# Nanobody designs against a TetR family transcriptional regulator

The target was a TetR family transcriptional regulator, possibly one domain of the full protein.

Target sequence: MTRDAGRPLRADAQRNRDKILAAAVRVFTEEGLDAHFERIAREAGVGTGTLYRNFPTREALIEAAYRNEVARLCDAVPGLLAAMSPPEALRAWTRRFIDYATAKLGMADALRAVVSAGTNPYADSHKMIQAALSSLMDANTAAGTIRSDISPTDMFAALAGIALTSAKPEQREQAERLLDLTLDGLKAAPSRLPGN

Starting nanobody (VHH): QVQLVESGGGLVQPGGSLRLSCVDSRSLVQYLISNWYRQAPGKERELVAALIVLDRTLYADSVKGRFTISRDNAKNTVYLQMRDLKPEDTAVYYCNLENFLLERDSPWGQGTQVTVSS

A model of the two together, with the target as the first chain:
Amino acid sequence: MTRDAGRPLRADAQRNRDKILAAAVRVFTEEGLDAHFERIAREAGVGTGTLYRNFPTREALIEAAYRNEVARLCDAVPGLLAAMSPPEALRAWTRRFIDYATAKLGMADALRAVVSAGTNPYADSHKMIQAALSSLMDANTAAGTIRSDISPTDMFAALAGIALTSAKPEQREQAERLLDLTLDGLKAAPSRLPGN
Amino acid sequence: QVQLVESGGGLVQPGGSLRLSCVDSRSLVQYLISNWYRQAPGKERELVAALIVLDRTLYADSVKGRFTISRDNAKNTVYLQMRDLKPEDTAVYYCNLENFLLERDSPWGQGTQVTVSS
């Protein structure tokens, strides 16, 4: 039974949806494909019936959890820039990128199953994330706090490379050291390479 | 230019074994996911096995316990060890490599034919 939810009940349903998605990301990151709906419901503080009403299939939940992670990463930019300096915002965001990449890697087998079922959960995610990074780098370039000769594409590739070496939770301290190294490099005087 | 080369296919009797290889002209290190797909005549290409990150594996139900995916970064090679082959395993087998984070995949190769005849 579906009902027209243009009222306060839709707001309660949205709050439950948000709680479910946050719990799902945590559980998928820890358990991958083996994640159990019962654990997700428990972590979200909702009944299993509520979980199934919001996400009738495992694939729907996996896709929504992934899309929510992309949105949270990309939508963080305005708040970070409002709350702190451009270099601090960029630093904070790159740590969130590592969190995002870790979650995506933890969900890899689950996301593969969604793709095999004919759904593309990745649609536009690369563009959105690149645009978010571009916005942060532009703010820093405008503030004179980073060099202007590093493209967002190259920076994104550097961040992805760091995530590759930090696929396991015990490697998080290494990831943060590599992020700091990369961010310090952005503060250095521009270099001149052929074709740059 | 990226080019995958699959090999190791052939004609085998039911119950037999084959080891498929997939060699990439570039380093495998950039790819987080290594996949083997197969396509039987008149059917869609289907995922057979995936090696996700360094050690997580995913297999189609029809091949679990019979097939093993692995890779050797030093040789730039991904393997599919197939045991207890059945006529329904007859297909062209393709490998495909995914970066996953940058959403850059290898192009498809020509594949290698596996034929299991009774």
């Amino acid at each position: 039974m579906t009902r027209d939810a243009g009222r306060p009940l839709r707001a309660d349903a949205q709050r439950n949806r948000d709680k479910i998605l946050a719990a799902a990301v945590r559980v998928f990151t820890e358990e991958g494909l083996d994640a159990h709906f019962e654990r997700i419901a428990r972590e979200a503080g909702v009944g299993t019936g509520t979980l199934y009403r919001n996400f009738p299939t495992r694939e729907a939940l996996i896709e929504a959890a992934y899309r929510n992670e992309v949105a949270r990463l990309c939508d963080a930019v305005p708040g970070l820039l409002a709350a702190m300096s451009p270099p601090e915002a960029l630093r904070a965001w790159t740590r969130r990128f590592i969190d995002y990449a870790t979650a995506k890697l933890g969900m890899a087998d689950a996301l593969r199953a969604v793709v095999s079922a004919g759904t593309n959960p990745y649609a536009d995610s690369h563009k959105m994330i690149q645009a978010a990074l571009s916005s942060l780098m532009d703010a820093n370039t405008a503030a004179g706090t980073i060099r202007s000769d590093i493209s967002p594409t190259d920076m994104f590739a550097a961040l992805a490379g760091i995530a590759l070496t930090s696929a396991k939770p015990e490697q998080r301290e290494q990831a943060e050291r590599l992020l700091d190294l990369t961010l310090d490099g952005l503060k250095a005087a521009p270099s001149r390479l052929p074709g740059n | 230019q990226v080019q995958l080369v699959e090999s190791g296919g052939g004609l085998v009797q039911p119950g037999g074994s084959l080891r498929l290889s997939c060699v990439d002209s570039r380093s495998l290190v950039q790819y987080l996911i290594s996949n083997w797909y197969r396509q039987a005549p008149g059917k869609e290409r289907e995922l057979v096995a995936a090696l996700i990150v360094l050690d997580r594996t995913l297999y189609a139900d029809s091949v679990k316990g019979r097939f093993t995916i692995s890779r050797d970064n030093a040789k730039n090679t991904v393997y599919l060890q197939m045991r207890d082959l059945k006529p329904e395993d007859t297909a062209v087998y393709y490998c495909n490599l995914e970066n996953f984070l940058l959403e850059r995949d290898s192009p498809w190769g020509q594949g290698t034919q596996v034929t299991v005849s009774s």

The starting design could not be placed reliably on the target. All structures and binding outcomes here were computed, and none was measured. Residues are numbered sequentially along each chain, without an antibody numbering scheme. Every replacement was made in the binder, and each design was compared with the parent sequence, the best design up to that point.

## 1. R56N, E103F

Here is what R56N and E103F did to this binder: they lowered its predicted affinity. The pair removed a positive charge from CDR2 and a negative one from CDR3. Neither version had a dependable pose, so contacts could not explain the loss, and the starting sequence was kept.

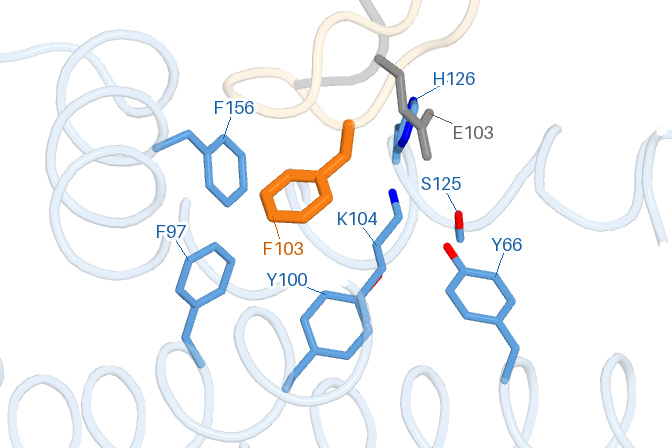
E103F near target K104, S125 and H126, with the old side chain gray, the new one orange and target residues blue. The close-ups each come from a single predicted structure, whose polar contacts are dashed; the text counts only contacts that most of the models share.

## 2. F100Y, L102A

Predicted binding after F100Y and L102A was reduced. In CDR3, one side chain gained a hydroxyl and another lost most of its hydrophobic bulk. Placement stayed uncertain, leaving the cause open, and both replacements were dropped.

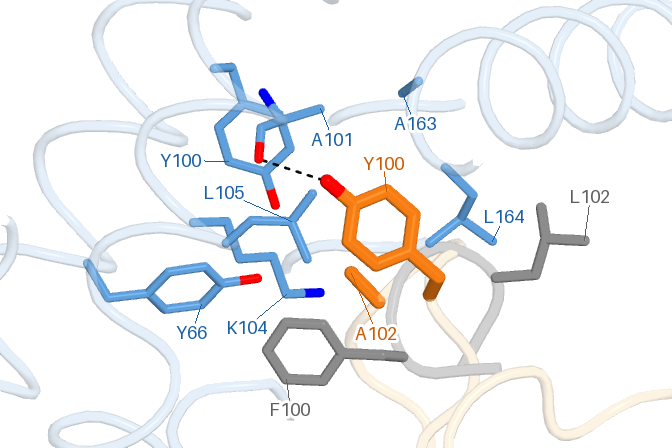
F100Y and L102A with target Y100, K104, L105 and L164.

## 3. R56L, F100K, L101A

Note on R56L, F100K and L101A: computed binding went down. CDR2 lost a charge, while CDR3 traded two large hydrophobic residues for lysine and alanine. There was again no reliable interface to interpret, and the parent sequence stood.

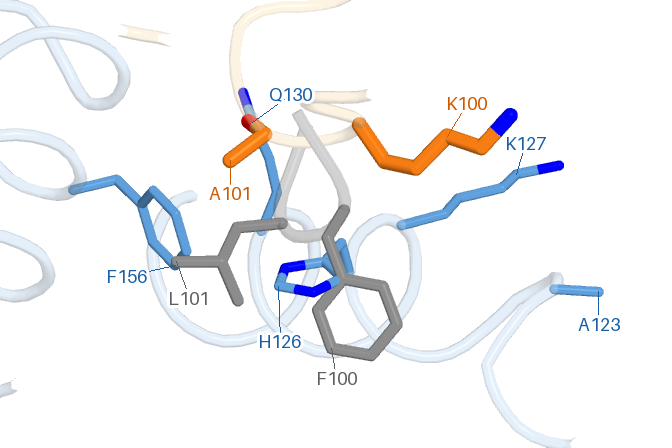
L101A and F100K, with the old binder laid onto the new pose, near target H126, K127 and F156.

## 4. Q30R, I52T

Q30R and I52T greatly raised predicted affinity, and the binder took a defined pose on a mostly helical site. In CDR2, T52 rested against target A108 and D109, while R30 in CDR1 found no consistent partner. A smaller, more polar threonine plausibly suited the neighbouring aspartate better than isoleucine, although neither replacement was tested alone. This design became the parent sequence.

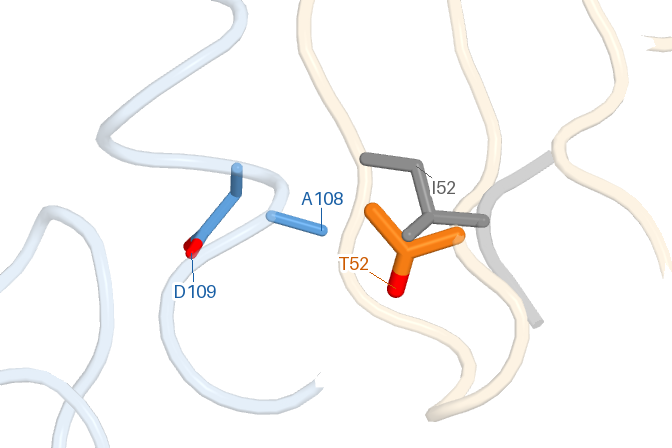
I52T with target A108 and D109.

## 5. Y31S, N35S, L58M

Modelled binding after Y31S, N35S and L58M was sharply reduced. In the parent sequence, Y31 lay against target T165, N35 grazed target R112, and L58 met target R112 and A113. Two smaller side chains and a more flexible one may have loosened this fit, but the new design had no trustworthy pose to confirm it. None was kept.

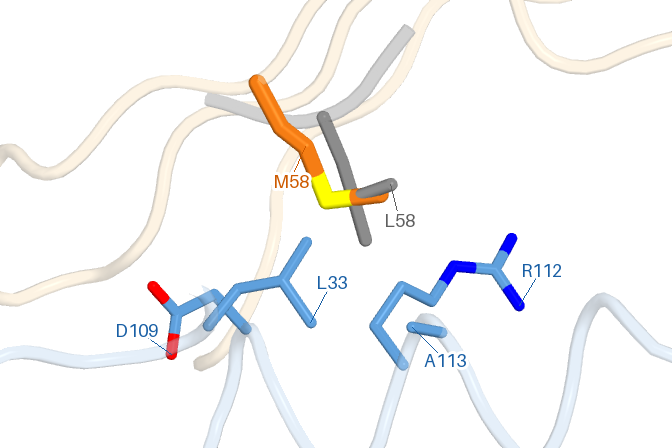
L58M with target L33, D109, R112 and A113.

## 6. L102G

Note on L102G: predicted binding fell steeply. L102 in CDR3 had covered target F156 and A160, and with glycine there the binder lost its defined placement. This single replacement suggested that the hydrophobic patch needed a side chain against it, though extra loop flexibility could also have contributed. Leucine stayed.

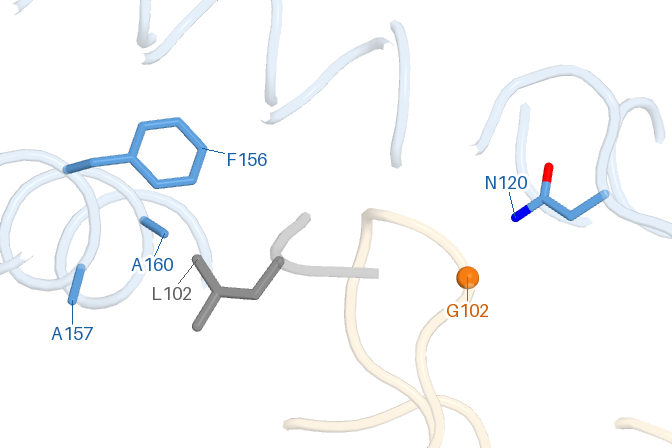
L102G, laid onto the earlier design's pose, with target F156, A157 and A160.

## 7. L54F, L101Y

L54F and L101Y greatly lowered computed affinity. Binder L54 had only brushed target L105 and G106, whereas L101 had nestled among target A101, K104, L105, A160 and L164. That largely nonpolar pocket may have been a poor home for a tyrosine hydroxyl, or the ring at binder position 54 may have interfered. No reliable pose remained, and both replacements were discarded.

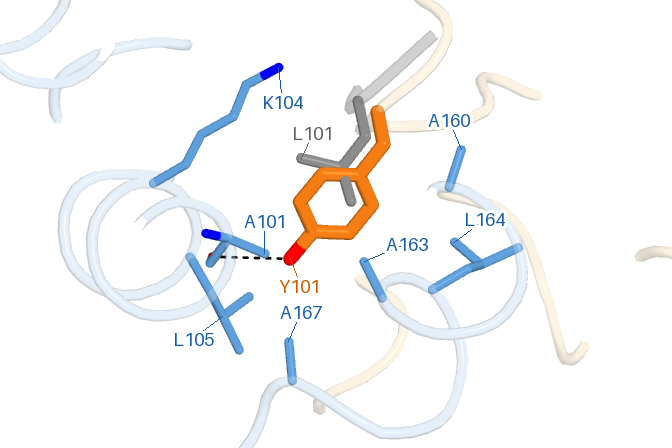
L101Y among target A101, K104, L105, A160 and L164.

## 8. Y31K, T52L

Binding after Y31K and T52L was predicted to be weaker. K31 still met target T165, and L52 still met target A108 and D109. Elsewhere, binder Y37 lost its hydrogen bond to target R112, and binder L58 lost contact with target A113. The bulkier leucine might have nudged this face away from the helix. The parent sequence was retained.

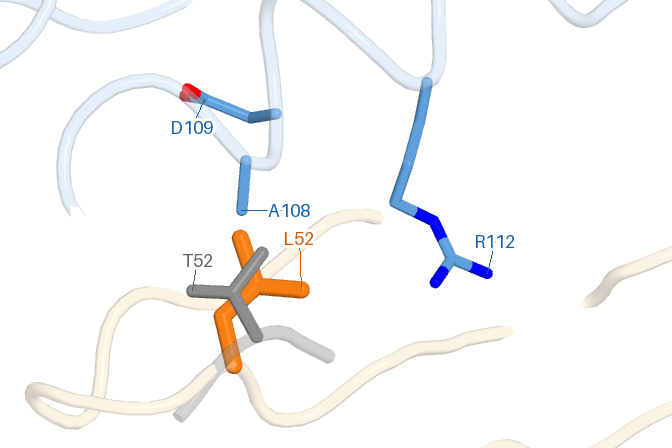
T52L with target A108, D109 and R112.

## 9. F100I

Note on F100I: modelled binding went up. Both residues made a backbone hydrogen bond to target K104 and lay against target K104 and A108, but isoleucine exchanged contacts with target L105 and L111 for one with Y122. Binder L47 reached target R112 and binder R56 reached target E31, while binder L101 left target L105. The more compact side chain apparently let the binder settle differently, and I100 was carried forward.

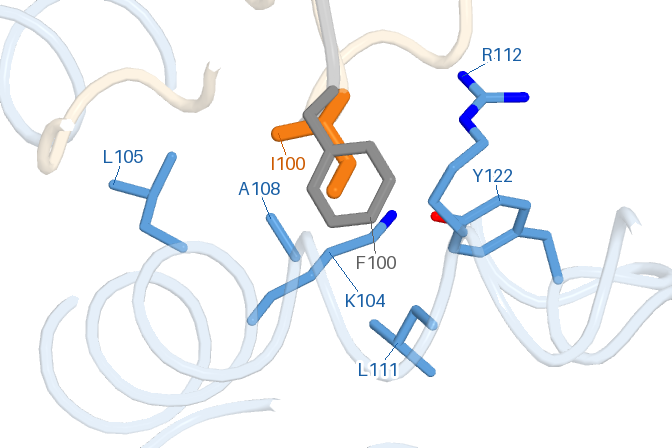
F100I with target K104, L105, A108, L111 and Y122.

## 10. L54D, T57N, N99Q

L54D, T57N and N99Q cut predicted affinity severely and left the pose uncertain. The original contacts were all light: L54 with target L105, G106 and A167, T57 with target D109, and N99 with target L164. Placing a carboxylate beside nonpolar residues was one possible cost, but such faint contacts did not clearly explain so large a drop. All three were set aside.

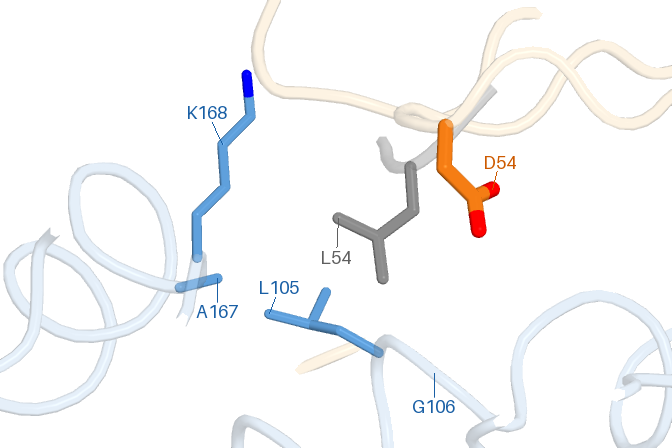
L54D with target L105, G106, A167 and K168.

## 11. Y31V, L58F, R104T

Computed binding after Y31V, L58F and R104T improved. V31 met target L164, where tyrosine had met target T165. F58 kept the contacts with target R112 and A113 and extended to S116. Binder position 104 had no lasting contact before or after. Binder A50 also gained target R112, while R56 lost its packing against target E31.

The broader phenylalanine probably covered the helix more fully, but its share of the gain was not isolated. All three replacements entered the parent sequence.

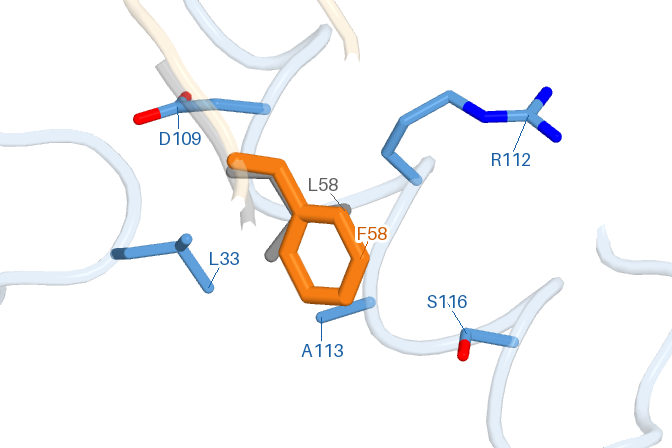
L58F with target R112, A113 and S116.

## 12. V31F

Note on V31F: predicted binding stayed about level. The ring contacted target T165 in place of L164, and binder E103 lost its hydrogen bonds to target H126. Either the new packing offset that loss or those bonds contributed little. Valine was kept.

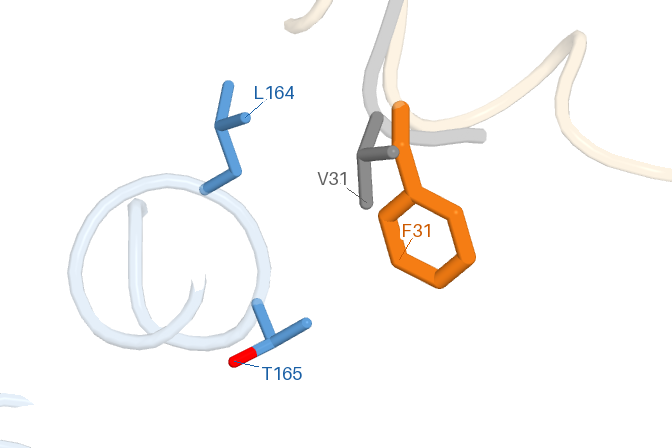
V31F with target L164 and T165.

## 13. R56H, T57I, I100V

R56H, T57I and I100V lowered modelled affinity by a wide margin. R56 had hydrogen-bonded to the backbone of target T29, E30 and G106 and leaned on target D109, whereas the shorter histidine reached only T29. Binder position 57 remained marginal. V100 held the backbone bond to target K104 but lost target A108 and Y122.

Binder T52 also lost target A108, F58 lost target S116, and E103 lost its bond to the backbone of target H126. Shortening two well-connected side chains likely loosened the whole interface, and the design was dropped.

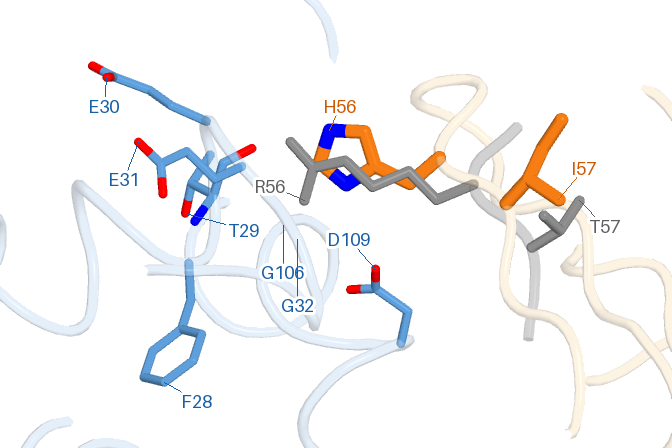
R56H and T57I with target T29, E30, G106 and D109.

## 14. N35Y, L54I, L101G

Expected binding after N35Y, L54I and L101G was much reduced, and no dependable pose emerged. Glycine removed the side chain that had sat among target A101, K104, A160 and L164, a plausible main cause. However, binder N35 had bordered target R112 and binder L54 had covered target L105 and A167, so altered shapes there could also have mattered. The parent sequence stood.

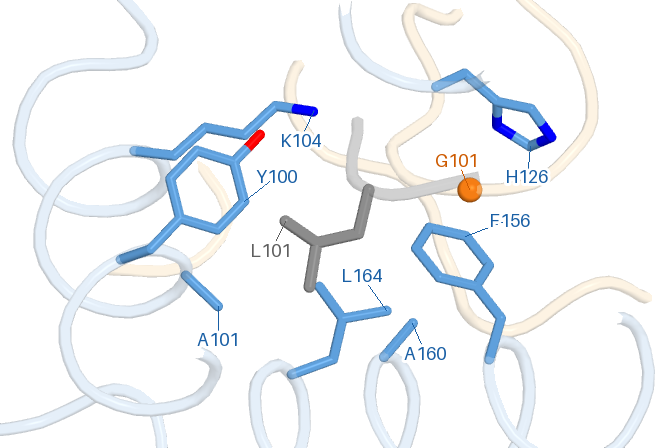
L101G with target A101, K104, A160 and L164.

## 15. L54H

Note on L54H: computed binding went down. Histidine kept the contact with target L105 but lost A167. Binder L101 took over from V53 against target L105, and binder E103 lost its hydrogen bonds to target H126. A polar ring seemed to fit this nonpolar spot less well than leucine, which was retained.

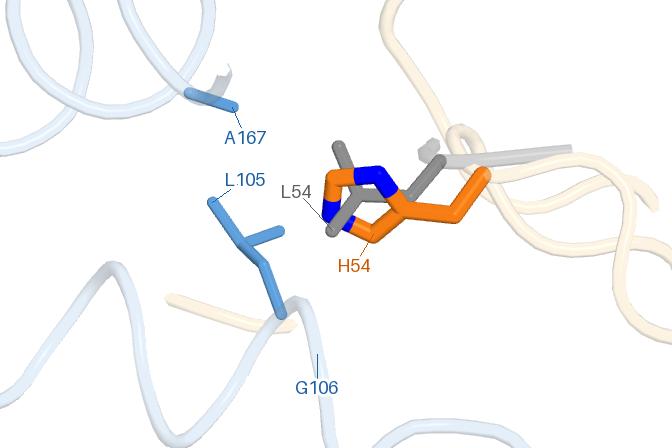
L54H with target L105, G106 and A167.

## 16. V53A, L101F, E103P

V53A, L101F and E103P left predicted affinity roughly unchanged. A53 only skimmed target L105 and K168, while F101 kept the leucine's partners and added target A163. P103 rested on target H126, giving up the glutamate's salt bridge to target K104, packing with Y122 and hydrogen bonds to S125 and H126. It also removed a negative charge near target D124.

Binder L32 gained target L164, I33 gained target R112, and L54 shifted from target A167 to K168. Gains and losses may have cancelled, and the replacements were not adopted.

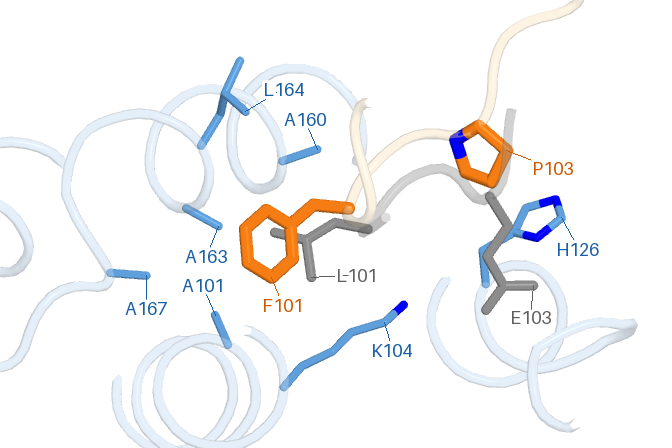
L101F and E103P with target K104, H126, A160, A163 and L164.

## 17. R30E, L54Y

Modelled binding after R30E and L54Y was reduced. E30 lost the arginine's faint contact with target T165. Y54 merely grazed target G106, A167 and P169, where leucine had sat against L105 and A167, and binder E103 lost its bonds to target H126. Poorer packing was a reasonable explanation, although the charge reversal could not be excluded. Neither replacement was kept.

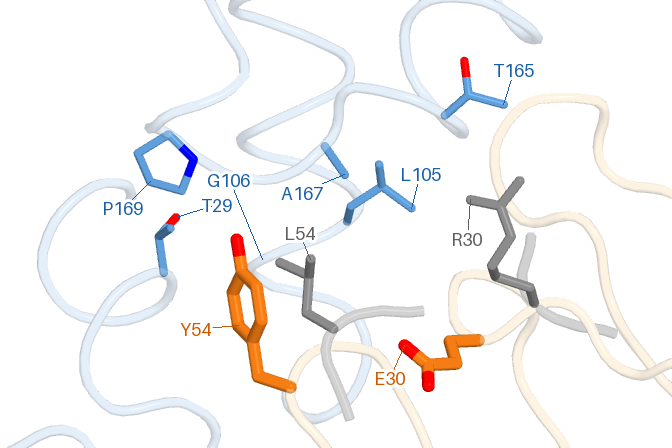
L54Y and R30E with target L105, G106, T165, A167 and P169.

## The best design

Design 11 was the best overall, carrying Q30R, Y31V, I52T, L58F, F100I and R104T. It had a confidently modelled interface and far better predicted binding than the start.

Final sequence: QVQLVESGGGLVQPGGSLRLSCVDSRSLVRVLISNWYRQAPGKERELVAALTVLDRTFYADSVKGRFTISRDNAKNTVYLQMRDLKPEDTAVYYCNLENILLETDSPWGQGTQVTVSS

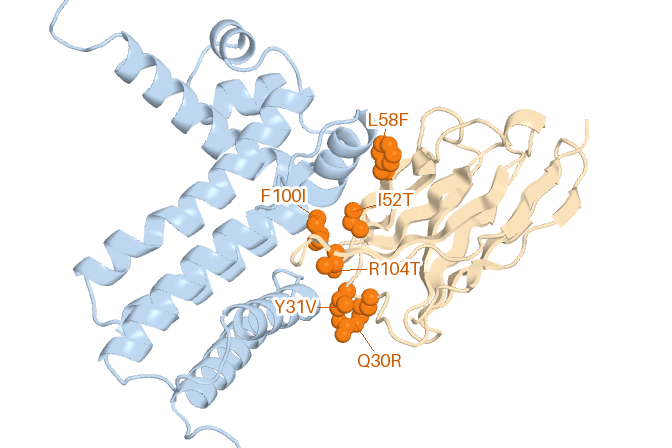
The final complex, with the target pale blue, the binder pale orange and side chains that differ from the start as orange spheres.

## What this target wants from a binder

The predictions favored a hydrophobic CDR3 stretch against the target's helices. Binder position 100 did better with isoleucine than phenylalanine, meeting target K104, A108 and Y122. Binder position 101 suited leucine in the pocket around target A160 and L164, with phenylalanine tolerated in one combination. Binder L102 covered target F156 and A160.

In CDR2, the favored set was a small polar T52 beside target D109, an aliphatic L54 on target L105 and A167, a long R56 donating hydrogen bonds to the target backbone, and an aromatic F58 along target R112, A113 and S116. Binder L47 and A50 also lay against target R112, which formed a salt bridge with binder E98. Binder positions 31 and 103 appeared more forgiving.

The predictions most directly disfavored glycine at binder position 102 and histidine at 54. Combined replacements also argued, less conclusively, against tiny residues or tyrosine at 101, bulky aliphatic residues at 52, charged or aromatic residues at 54, and shorter side chains at 56.